# Fitting a nanobody to an acidic, partly oily surface

Oily side chains favor being buried, while charged ones pay a price for leaving water. A site on a G domain-containing protein from Flavobacterium presents both together, with valine, isoleucine and aromatic residues lying among aspartates across helix and loop. A binder, here a 120-residue nanobody, has to accommodate both chemistries.

Target sequence: MRLAILIIGVQNSGKTSTIKKLINQYGDGVGKIMRSSWRNIYMDLRFKSLRLTAYCIPASPTEKNLDLVDRFIDWDNLPQTIILAEQLNGNKYANTISFLTSNGYHIISYNLSNSIGTGIWDRFDSVSERIKLNGRADEILDDIKKYINSNGVI

Starting nanobody: QVQLQESGGGLVQAGGSLRLSCAASGSIGIFQYMGWYRQAPGKQRELVAHSLLKQPNAYADSVKGRFTISRDNAKNTVYLQMNSLKPEDTAVYYCNARTKVSEDYVDEYWGQGTQVTVSS

Backbone model:
């Protein structure tokens, strides 16, 4: 079953930072620059065979002005799992959603608020960054685990 | 010069069927992507179905089970069989073709569109 993890927010709202935190906390890690690539997300870091392999796309289709489908038109197989960012009300947002749903992706999405507040999905600053990013990675991993348990396969 | 020409649109009663065709001319090869999009008045253009060379066909949720995309690569032509048509399917239907040029760039071509009108 295909899965898409979608981080939605305005420009500079922490979408890429959230994806990087997930990979750094529960995956194989990422350096200073994150390019689109395959990443493992481990359900338990002690057991590397318990993993979800995803194609991670840190730059949103809207920000790149490139439809999501255009990345894959010459691929032999679409990714089983995609982790990506997108801009709500962006020029490519509807095409991104249509691509995912048309190709049978179950979408788990997270909305970054542009408002200051105490929620982990509210805008962070230098003081709250670590705590909020940690909370986001934890929530995403927990939701991935629930999805896998409900569908019975890794 | 690549040109895409749609045909097969028209007026049909709800529950009826139509078959759209889109022939590509001026291409030096087979397109990696061919698809159908539609635009109703006052709405954004939306994906209906697409065909990739190496992947199963994909469909918008609103047309799954009713519409079938197919292509004839020898004729560089894509088809859309539309069954069980509903008034909500009323739109201009556009053919789209794409060829990947590089990792970050595609050549994209659009037809002029064909009107489909479904009366209740």

All structures and binding effects here are model predictions, so experiments might show something different. Residues are numbered sequentially along each chain, without an antibody numbering scheme. Each round makes one or more replacements in the template, the best design so far, and is judged against it.

## Round 1: p.Asn57Pro

Binder Asn57, in the CDR2 loop, makes no lasting contact with the target. Does p.Asn57Pro damage the interface?

Prediction: No, it likely benefits binding, and Pro57 enters the template.

Proline makes no lasting contact either. Binder Leu52 gains contact with target Val69, while binder Tyr59 and Lys100 lose hydrogen bonds. Proline restricts the backbone, so it may steady a useful loop shape.

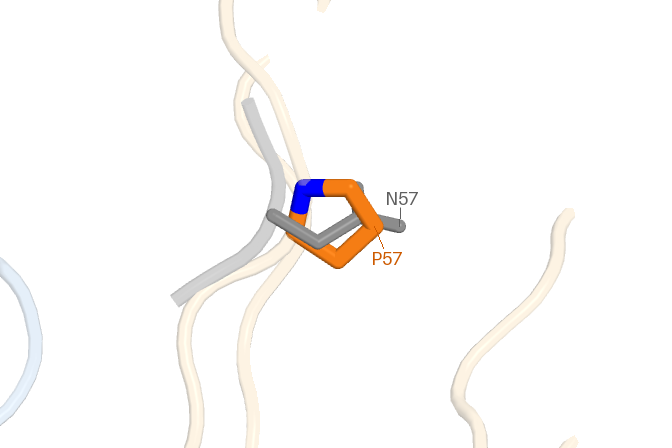
The p.Asn57Pro site, with the old side chain gray and the new one orange; target residues, blue in close-ups, are too distant to appear. Only one of the repeated predictions is pictured each time, with dashes for its possible hydrogen bonds; the text follows the consensus of the predictions, so the two can differ.

## Round 2: p.Gln32Asp

In CDR1, binder Gln32 rests against target Ile73. Should p.Gln32Asp be considered a gain-of-binding variant?

Prediction: No, it is expected to lose a great deal of binding. Gln32 stays.

Aspartate still touches Ile73, but binder Gln55 loses its hydrogen bonds to the backbone of target Trp75 and Asp76, among other shifts. A plausible cause of the loss is the new negative charge near target Asp74.

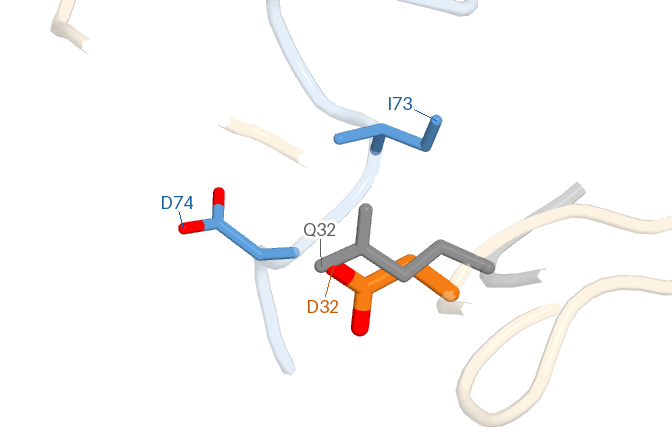
The p.Gln32Asp replacement beside target Ile73 and Asp74.

## Round 3: p.Gln55Ile

Binder Gln55, in CDR2, hydrogen-bonds to the backbone of target Trp75 and Asp76 and lies against Asn77 and Leu78. Does p.Gln55Ile reduce how well the binder holds on?

Prediction: No, the modelled hold becomes firmer. Ile55 is carried forward.

Isoleucine cannot make those hydrogen bonds, but it nestles against target Trp75, Asn77 and Leu78. Covering the nonpolar parts of this loop probably repays more than the polar bonds do, since those must compete with water.

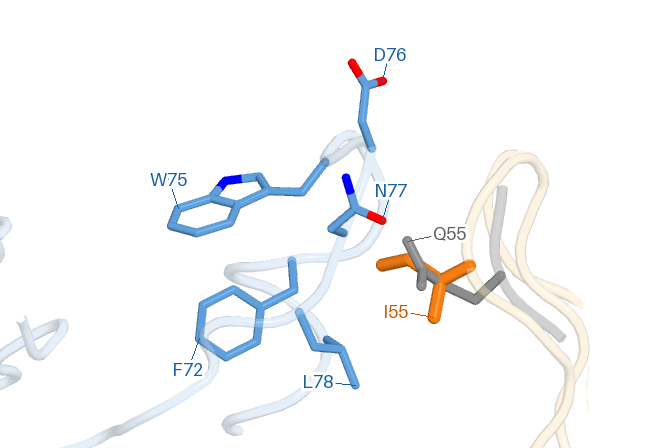
The p.Gln55Ile replacement with target Phe72, Trp75, Asp76, Asn77 and Leu78.

## Round 4: p.Tyr33Leu

Binder Tyr33, in CDR1, covers target Val69 and Ile73. Is p.Tyr33Leu likely to harm binding?

Prediction: Yes, it is likely harmful, and the template is unchanged.

Leucine reaches the same pair. Binder His50 adds contact with Val69, and the backbone of binder Tyr59 bonds to target Ser102. Despite these additions, the smaller side chain may cover the patch less well in this template.

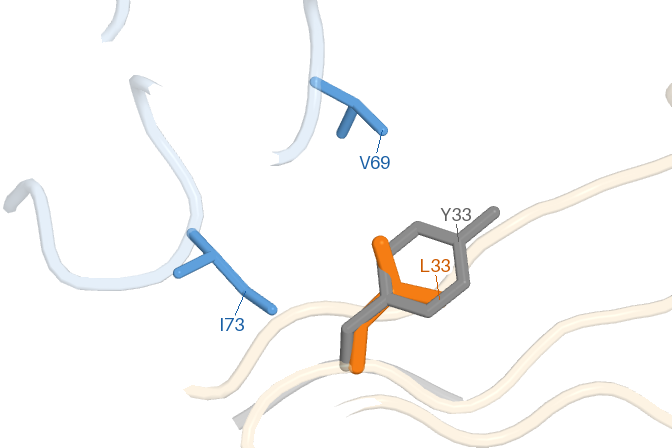
The p.Tyr33Leu replacement facing target Val69 and Ile73.

## Round 5: p.Gln32Lys

Binder Gln32 leans on target Ile73. Would p.Gln32Lys damage the interface?

Prediction: No, binding likely holds at about the same level. The template keeps glutamine.

Lysine retains the contact and forms a salt bridge with target Asp74. Among other shifts, binder Lys100 slips off Ile73 and binder Ile55 off target Asn77, perhaps offsetting the bridge. Positive charge seems better tolerated here than negative.

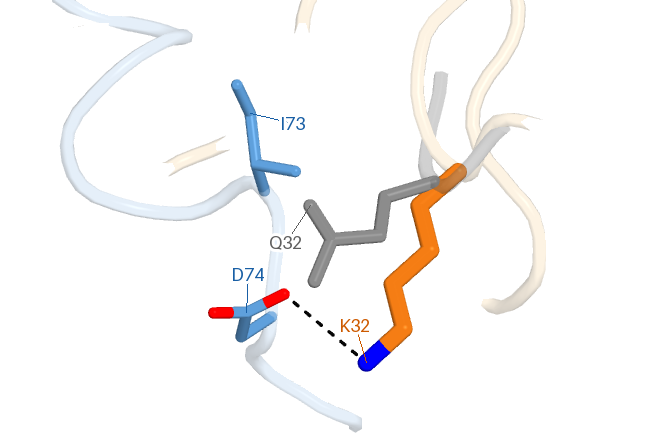
The p.Gln32Lys replacement beside target Ile73 and Asp74.

## Round 6: p.Asp107Glu

Binder Asp107, in CDR3, has no regular partner on the target. Does p.Asp107Glu count as a gain-of-binding variant?

Prediction: No, the computed effect is neutral, so Asp107 remains.

Glutamate finds no partner either. Lengthening this side chain while keeping its charge presumably changes little that the target encounters.

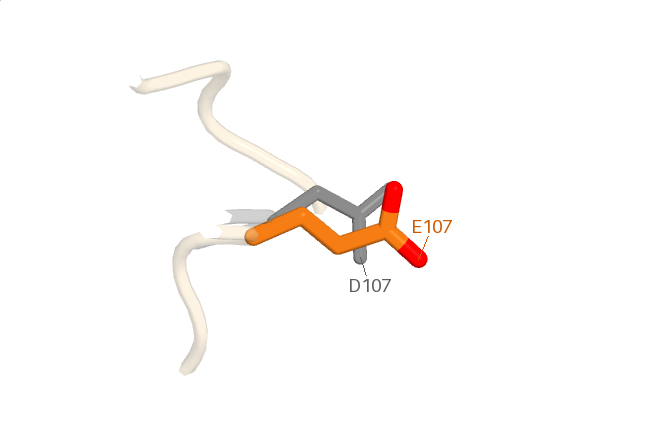
The p.Asp107Glu site, with no target residue near enough to draw.

## Round 7: p.Gln32Lys and p.Tyr33Leu

Binder Gln32 touches target Ile73, and its neighbor Tyr33 touches both Val69 and Ile73. Do p.Gln32Lys and p.Tyr33Leu together loosen the hold?

Prediction: No, the modelled hold is essentially unaffected. Neither is adopted.

Both positions keep their contacts. Binder Lys32 bridges to target Asp74 as binder Lys100 loses its own bridge there, so the lysines effectively trade roles. Lys32 appears to offset the cost of Leu33 seen in round 4.

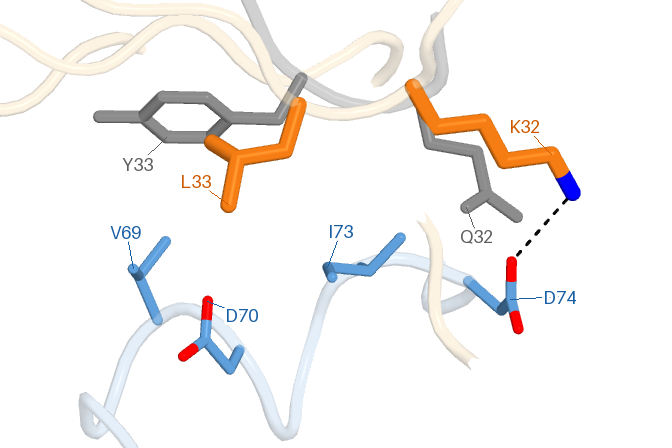
The p.Gln32Lys and p.Tyr33Leu replacements with target Val69, Asp70, Ile73 and Asp74.

## Round 8: p.Val101Ile

Binder Val101 sits in CDR3 without consistently meeting the target. Is p.Val101Ile likely to be harmful?

Prediction: No, it is likely neutral. Valine stays.

Isoleucine leaves the contacts as they are, and its extra carbon probably has no target surface to cover.

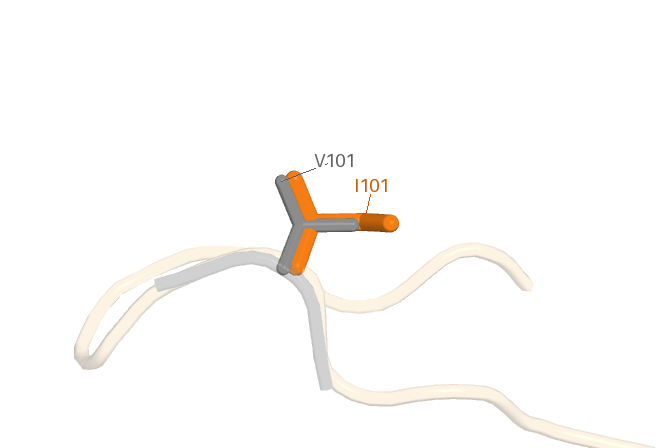
The p.Val101Ile site, with no target residue within drawing range.

## Round 9: p.Glu108Asp

Binder Glu108, in CDR3, lies near target Asp67, another negative charge. Does p.Glu108Asp damage the interface?

Prediction: Yes, binding likely suffers, so Glu108 is retained.

The shorter aspartate withdraws from Asp67 and has no stable target contact. Separating like charges would ordinarily help, so the contacts do not explain this result.

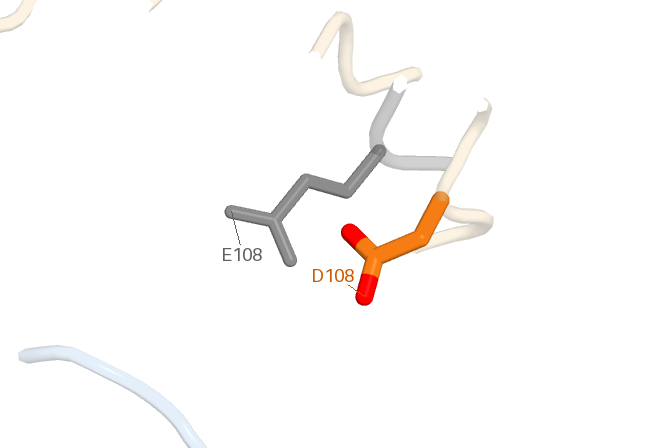
The p.Glu108Asp site, with no target residue close enough to show.

## Round 10: p.Tyr33Leu and p.Leu53Asp

Binder Tyr33 lies on target Val69 and Ile73, while binder Leu53, in CDR2, has no persistent contact. Should p.Tyr33Leu with p.Leu53Asp be considered a gain-of-binding variant?

Prediction: No, it is expected to lose binding, and both are set aside.

Leu33 keeps those contacts and Asp53 makes none. Among other shifts, binder Ala58 leaves target Ser102. Because Leu33 alone is already unfavorable, the aspartate's share is unclear.

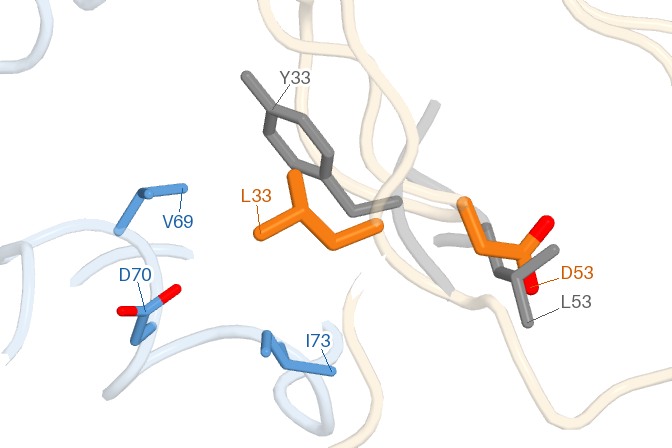
The p.Tyr33Leu and p.Leu53Asp replacements with target Val69, Asp70 and Ile73.

## Round 11: p.His50Trp

In CDR2, binder His50 sits against target Phe99. Does p.His50Trp weaken the binder's hold?

Prediction: Yes, the modelled hold is reduced. Histidine stays.

Tryptophan spans target Phe99 and Val69, yet touching more does not guarantee a better fit. Its larger ring system may be awkward to accommodate between these helical residues.

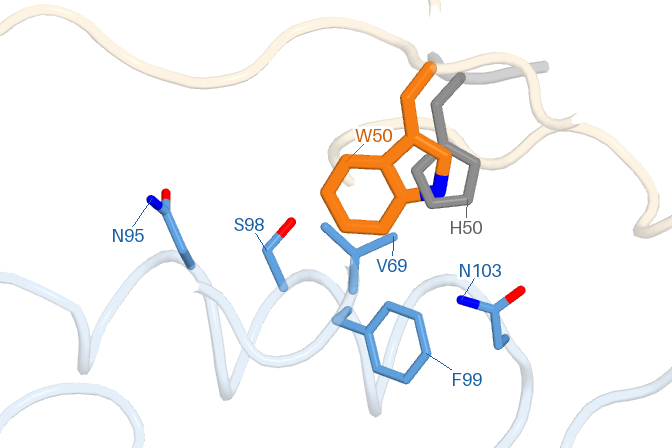
The p.His50Trp replacement among target Val69, Asn95, Ser98, Phe99 and Asn103.

## Round 12: p.Tyr33Leu and p.Thr99Glu

Binder Tyr33 contacts target Val69 and Ile73, and binder Thr99, in CDR3, only grazes Ile73. Are p.Tyr33Leu and p.Thr99Glu together likely to harm binding?

Prediction: Yes, the pair is likely harmful. The template stands.

Leu33 meets the same residues, Glu99 has no settled contact, and binder Ile55 and Ala58 part from target Asn77 and Ser102, respectively. Extra negative charge may be unwelcome, but Leu33 could account for the decline by itself.

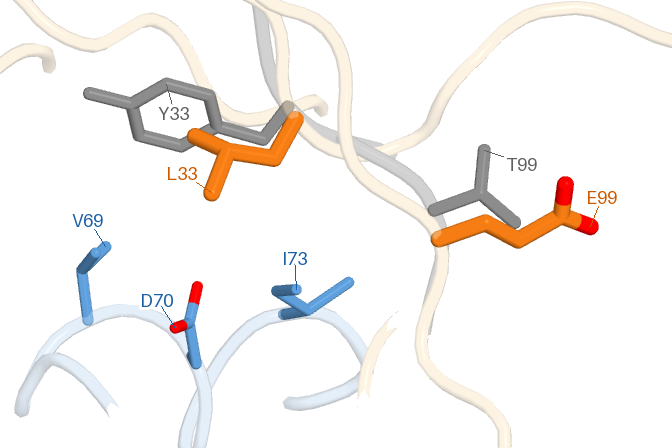
The p.Tyr33Leu and p.Thr99Glu replacements with target Val69, Asp70 and Ile73.

## Round 13: p.Tyr59Pro

Binder Tyr59, at the end of CDR2, just brushes target Ser102. Would p.Tyr59Pro damage the interface?

Prediction: Yes, binding likely suffers, and tyrosine is kept.

Proline touches Ser102 just as lightly, and binder His50 and Leu52 gain contact with target Val69. The contacts offer no clear cause. Proline may strain the backbone here, in contrast to position 57.

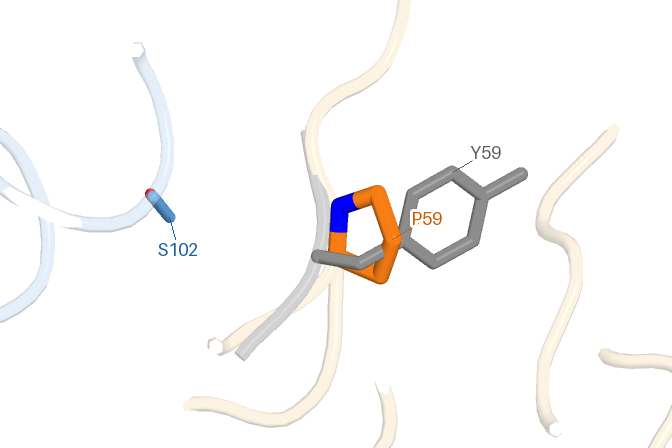
The p.Tyr59Pro replacement next to target Ser102.

## Round 14: p.Tyr33Leu and p.Pro56Gly

Binder Tyr33 rests on target Val69 and Ile73, while binder Pro56, in CDR2, has no regular target partner. Is p.Tyr33Leu with p.Pro56Gly a gain-of-binding variant?

Prediction: Yes, it is expected to gain binding. Both replacements enter the template.

Leu33 keeps both contacts and Gly56 makes none. Binder His50 gains a hydrogen bond to target Asn103, binder Leu47 meets target Ser98, and binder Leu52 meets Val69. Binder Lys100 loses its bond to the backbone of target Arg71.

Only Gly56 separates this design from that of round 4, suggesting that its flexibility lets CDR2 settle more favorably. Glycine is not tried alone, so whether leucine helps is unknown.

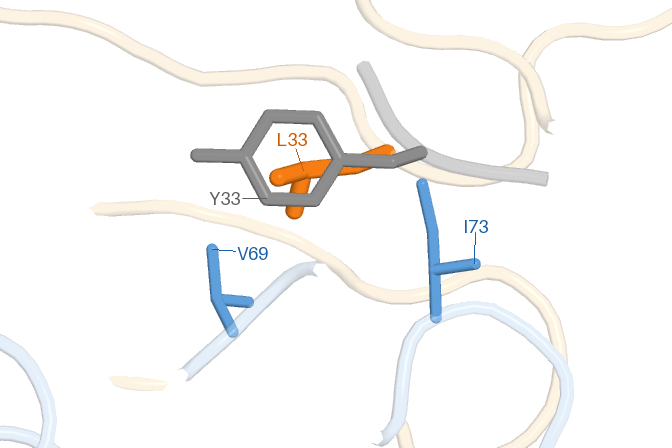
The p.Tyr33Leu replacement against target Val69 and Ile73.

## Round 15: p.Arg98Asn

Binder Arg98, in CDR3, forms salt bridges with target Asp67 and Asp70 and presses against the latter. Does p.Arg98Asn reduce the hold?

Prediction: No, the computed hold is about the same. Arg98 remains.

Asparagine hydrogen-bonds to Asp70, and binder Glu108 no longer sits near Asp67. The new bond and the eased repulsion may compensate for the missing bridges.

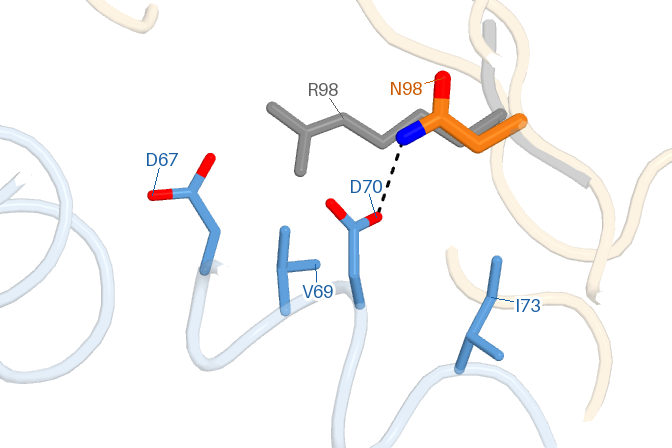
The p.Arg98Asn replacement with target Asp67, Val69, Asp70 and Ile73.

## Round 16: p.Leu33Ile

Binder Leu33 lies across target Val69 and Ile73. Is p.Leu33Ile likely to be harmful to binding?

Prediction: Yes, it is likely harmful, so leucine stays.

Isoleucine touches the same pair, and binder Val106 reaches Ile73. However, binder Leu52 loses Ile73, and binder Lys100 no longer lies snugly against target Asp74. Branching closer to the backbone may disturb how these neighbors fit.

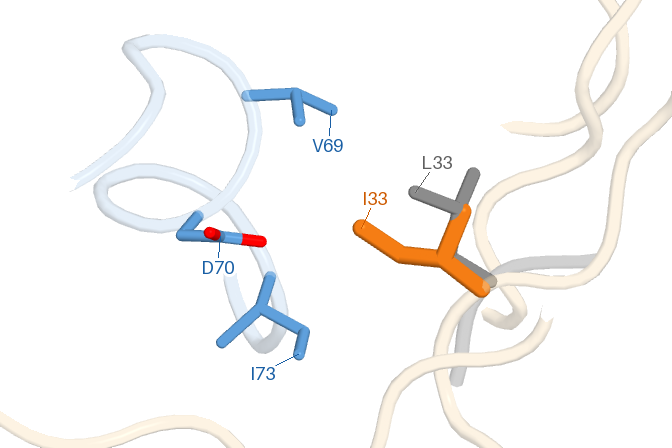
The p.Leu33Ile replacement with target Val69, Asp70 and Ile73.

## Round 17: p.Gln32Gly and p.Arg98Tyr

Binder Gln32 touches target Ile73, and binder Arg98 pairs with target Asp67 and Asp70. Do p.Gln32Gly and p.Arg98Tyr together damage the interface?

Prediction: Yes, binding likely suffers severely. Neither is kept.

The binder cannot be placed reliably on the target, so no new contacts can be described. Removing one side chain while swapping a charge for a bulky ring may unsettle both loops, but the two effects cannot be separated.

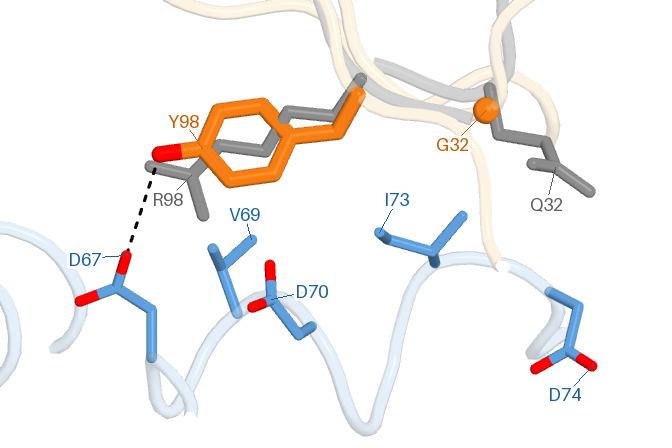
The p.Gln32Gly and p.Arg98Tyr replacements with target Asp67, Val69, Asp70, Ile73 and Asp74.

## What this target wants from a binder

The best design comes from round 14 and carries p.Tyr33Leu, p.Gln55Ile, p.Pro56Gly and p.Asn57Pro. It is predicted to be far better than the starting nanobody, and its interface is modelled with confidence.

Final sequence: QVQLQESGGGLVQAGGSLRLSCAASGSIGIFQLMGWYRQAPGKQRELVAHSLLKIGPAYADSVKGRFTISRDNAKNTVYLQMNSLKPEDTAVYYCNARTKVSEDYVDEYWGQGTQVTVSS

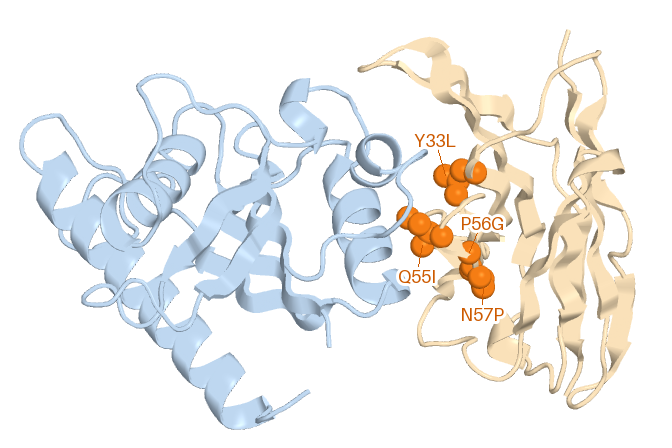
The final complex, with the target pale blue, the binder pale orange and the side chains that differ from the start as orange spheres.

The predictions favor well-fitted nonpolar contact. Binder Leu33 and Leu52 cover target Val69 and Ile73, while Ile55 lies along the target loop from Trp75 to Leu78. Shape and context matter at position 33: leucine trails tyrosine as a lone replacement, yet works alongside Gly56, where it outperforms isoleucine. Binder His50 meets target Phe99 and Asn103, flanked by binder Leu47 and Ala58 on the same helix. Glycine at 56 and proline at 57 are favored without direct contact, probably through loop shape.

Around this core, the favored design sets positive side chains against the aspartates: binder Lys54 with target Asp76, Lys100 with Asp74, and Arg98 with Asp67 and Asp70. More salt bridges need not improve predicted binding, however, since adding one at binder position 32 and giving them up for asparagine at 98 are both about neutral.

The predictions argue against aspartate at binder position 32 and the Gly32 and Tyr98 combination most strongly. They also disfavor tryptophan at 50, proline at 59 and shortening Glu108 to aspartate.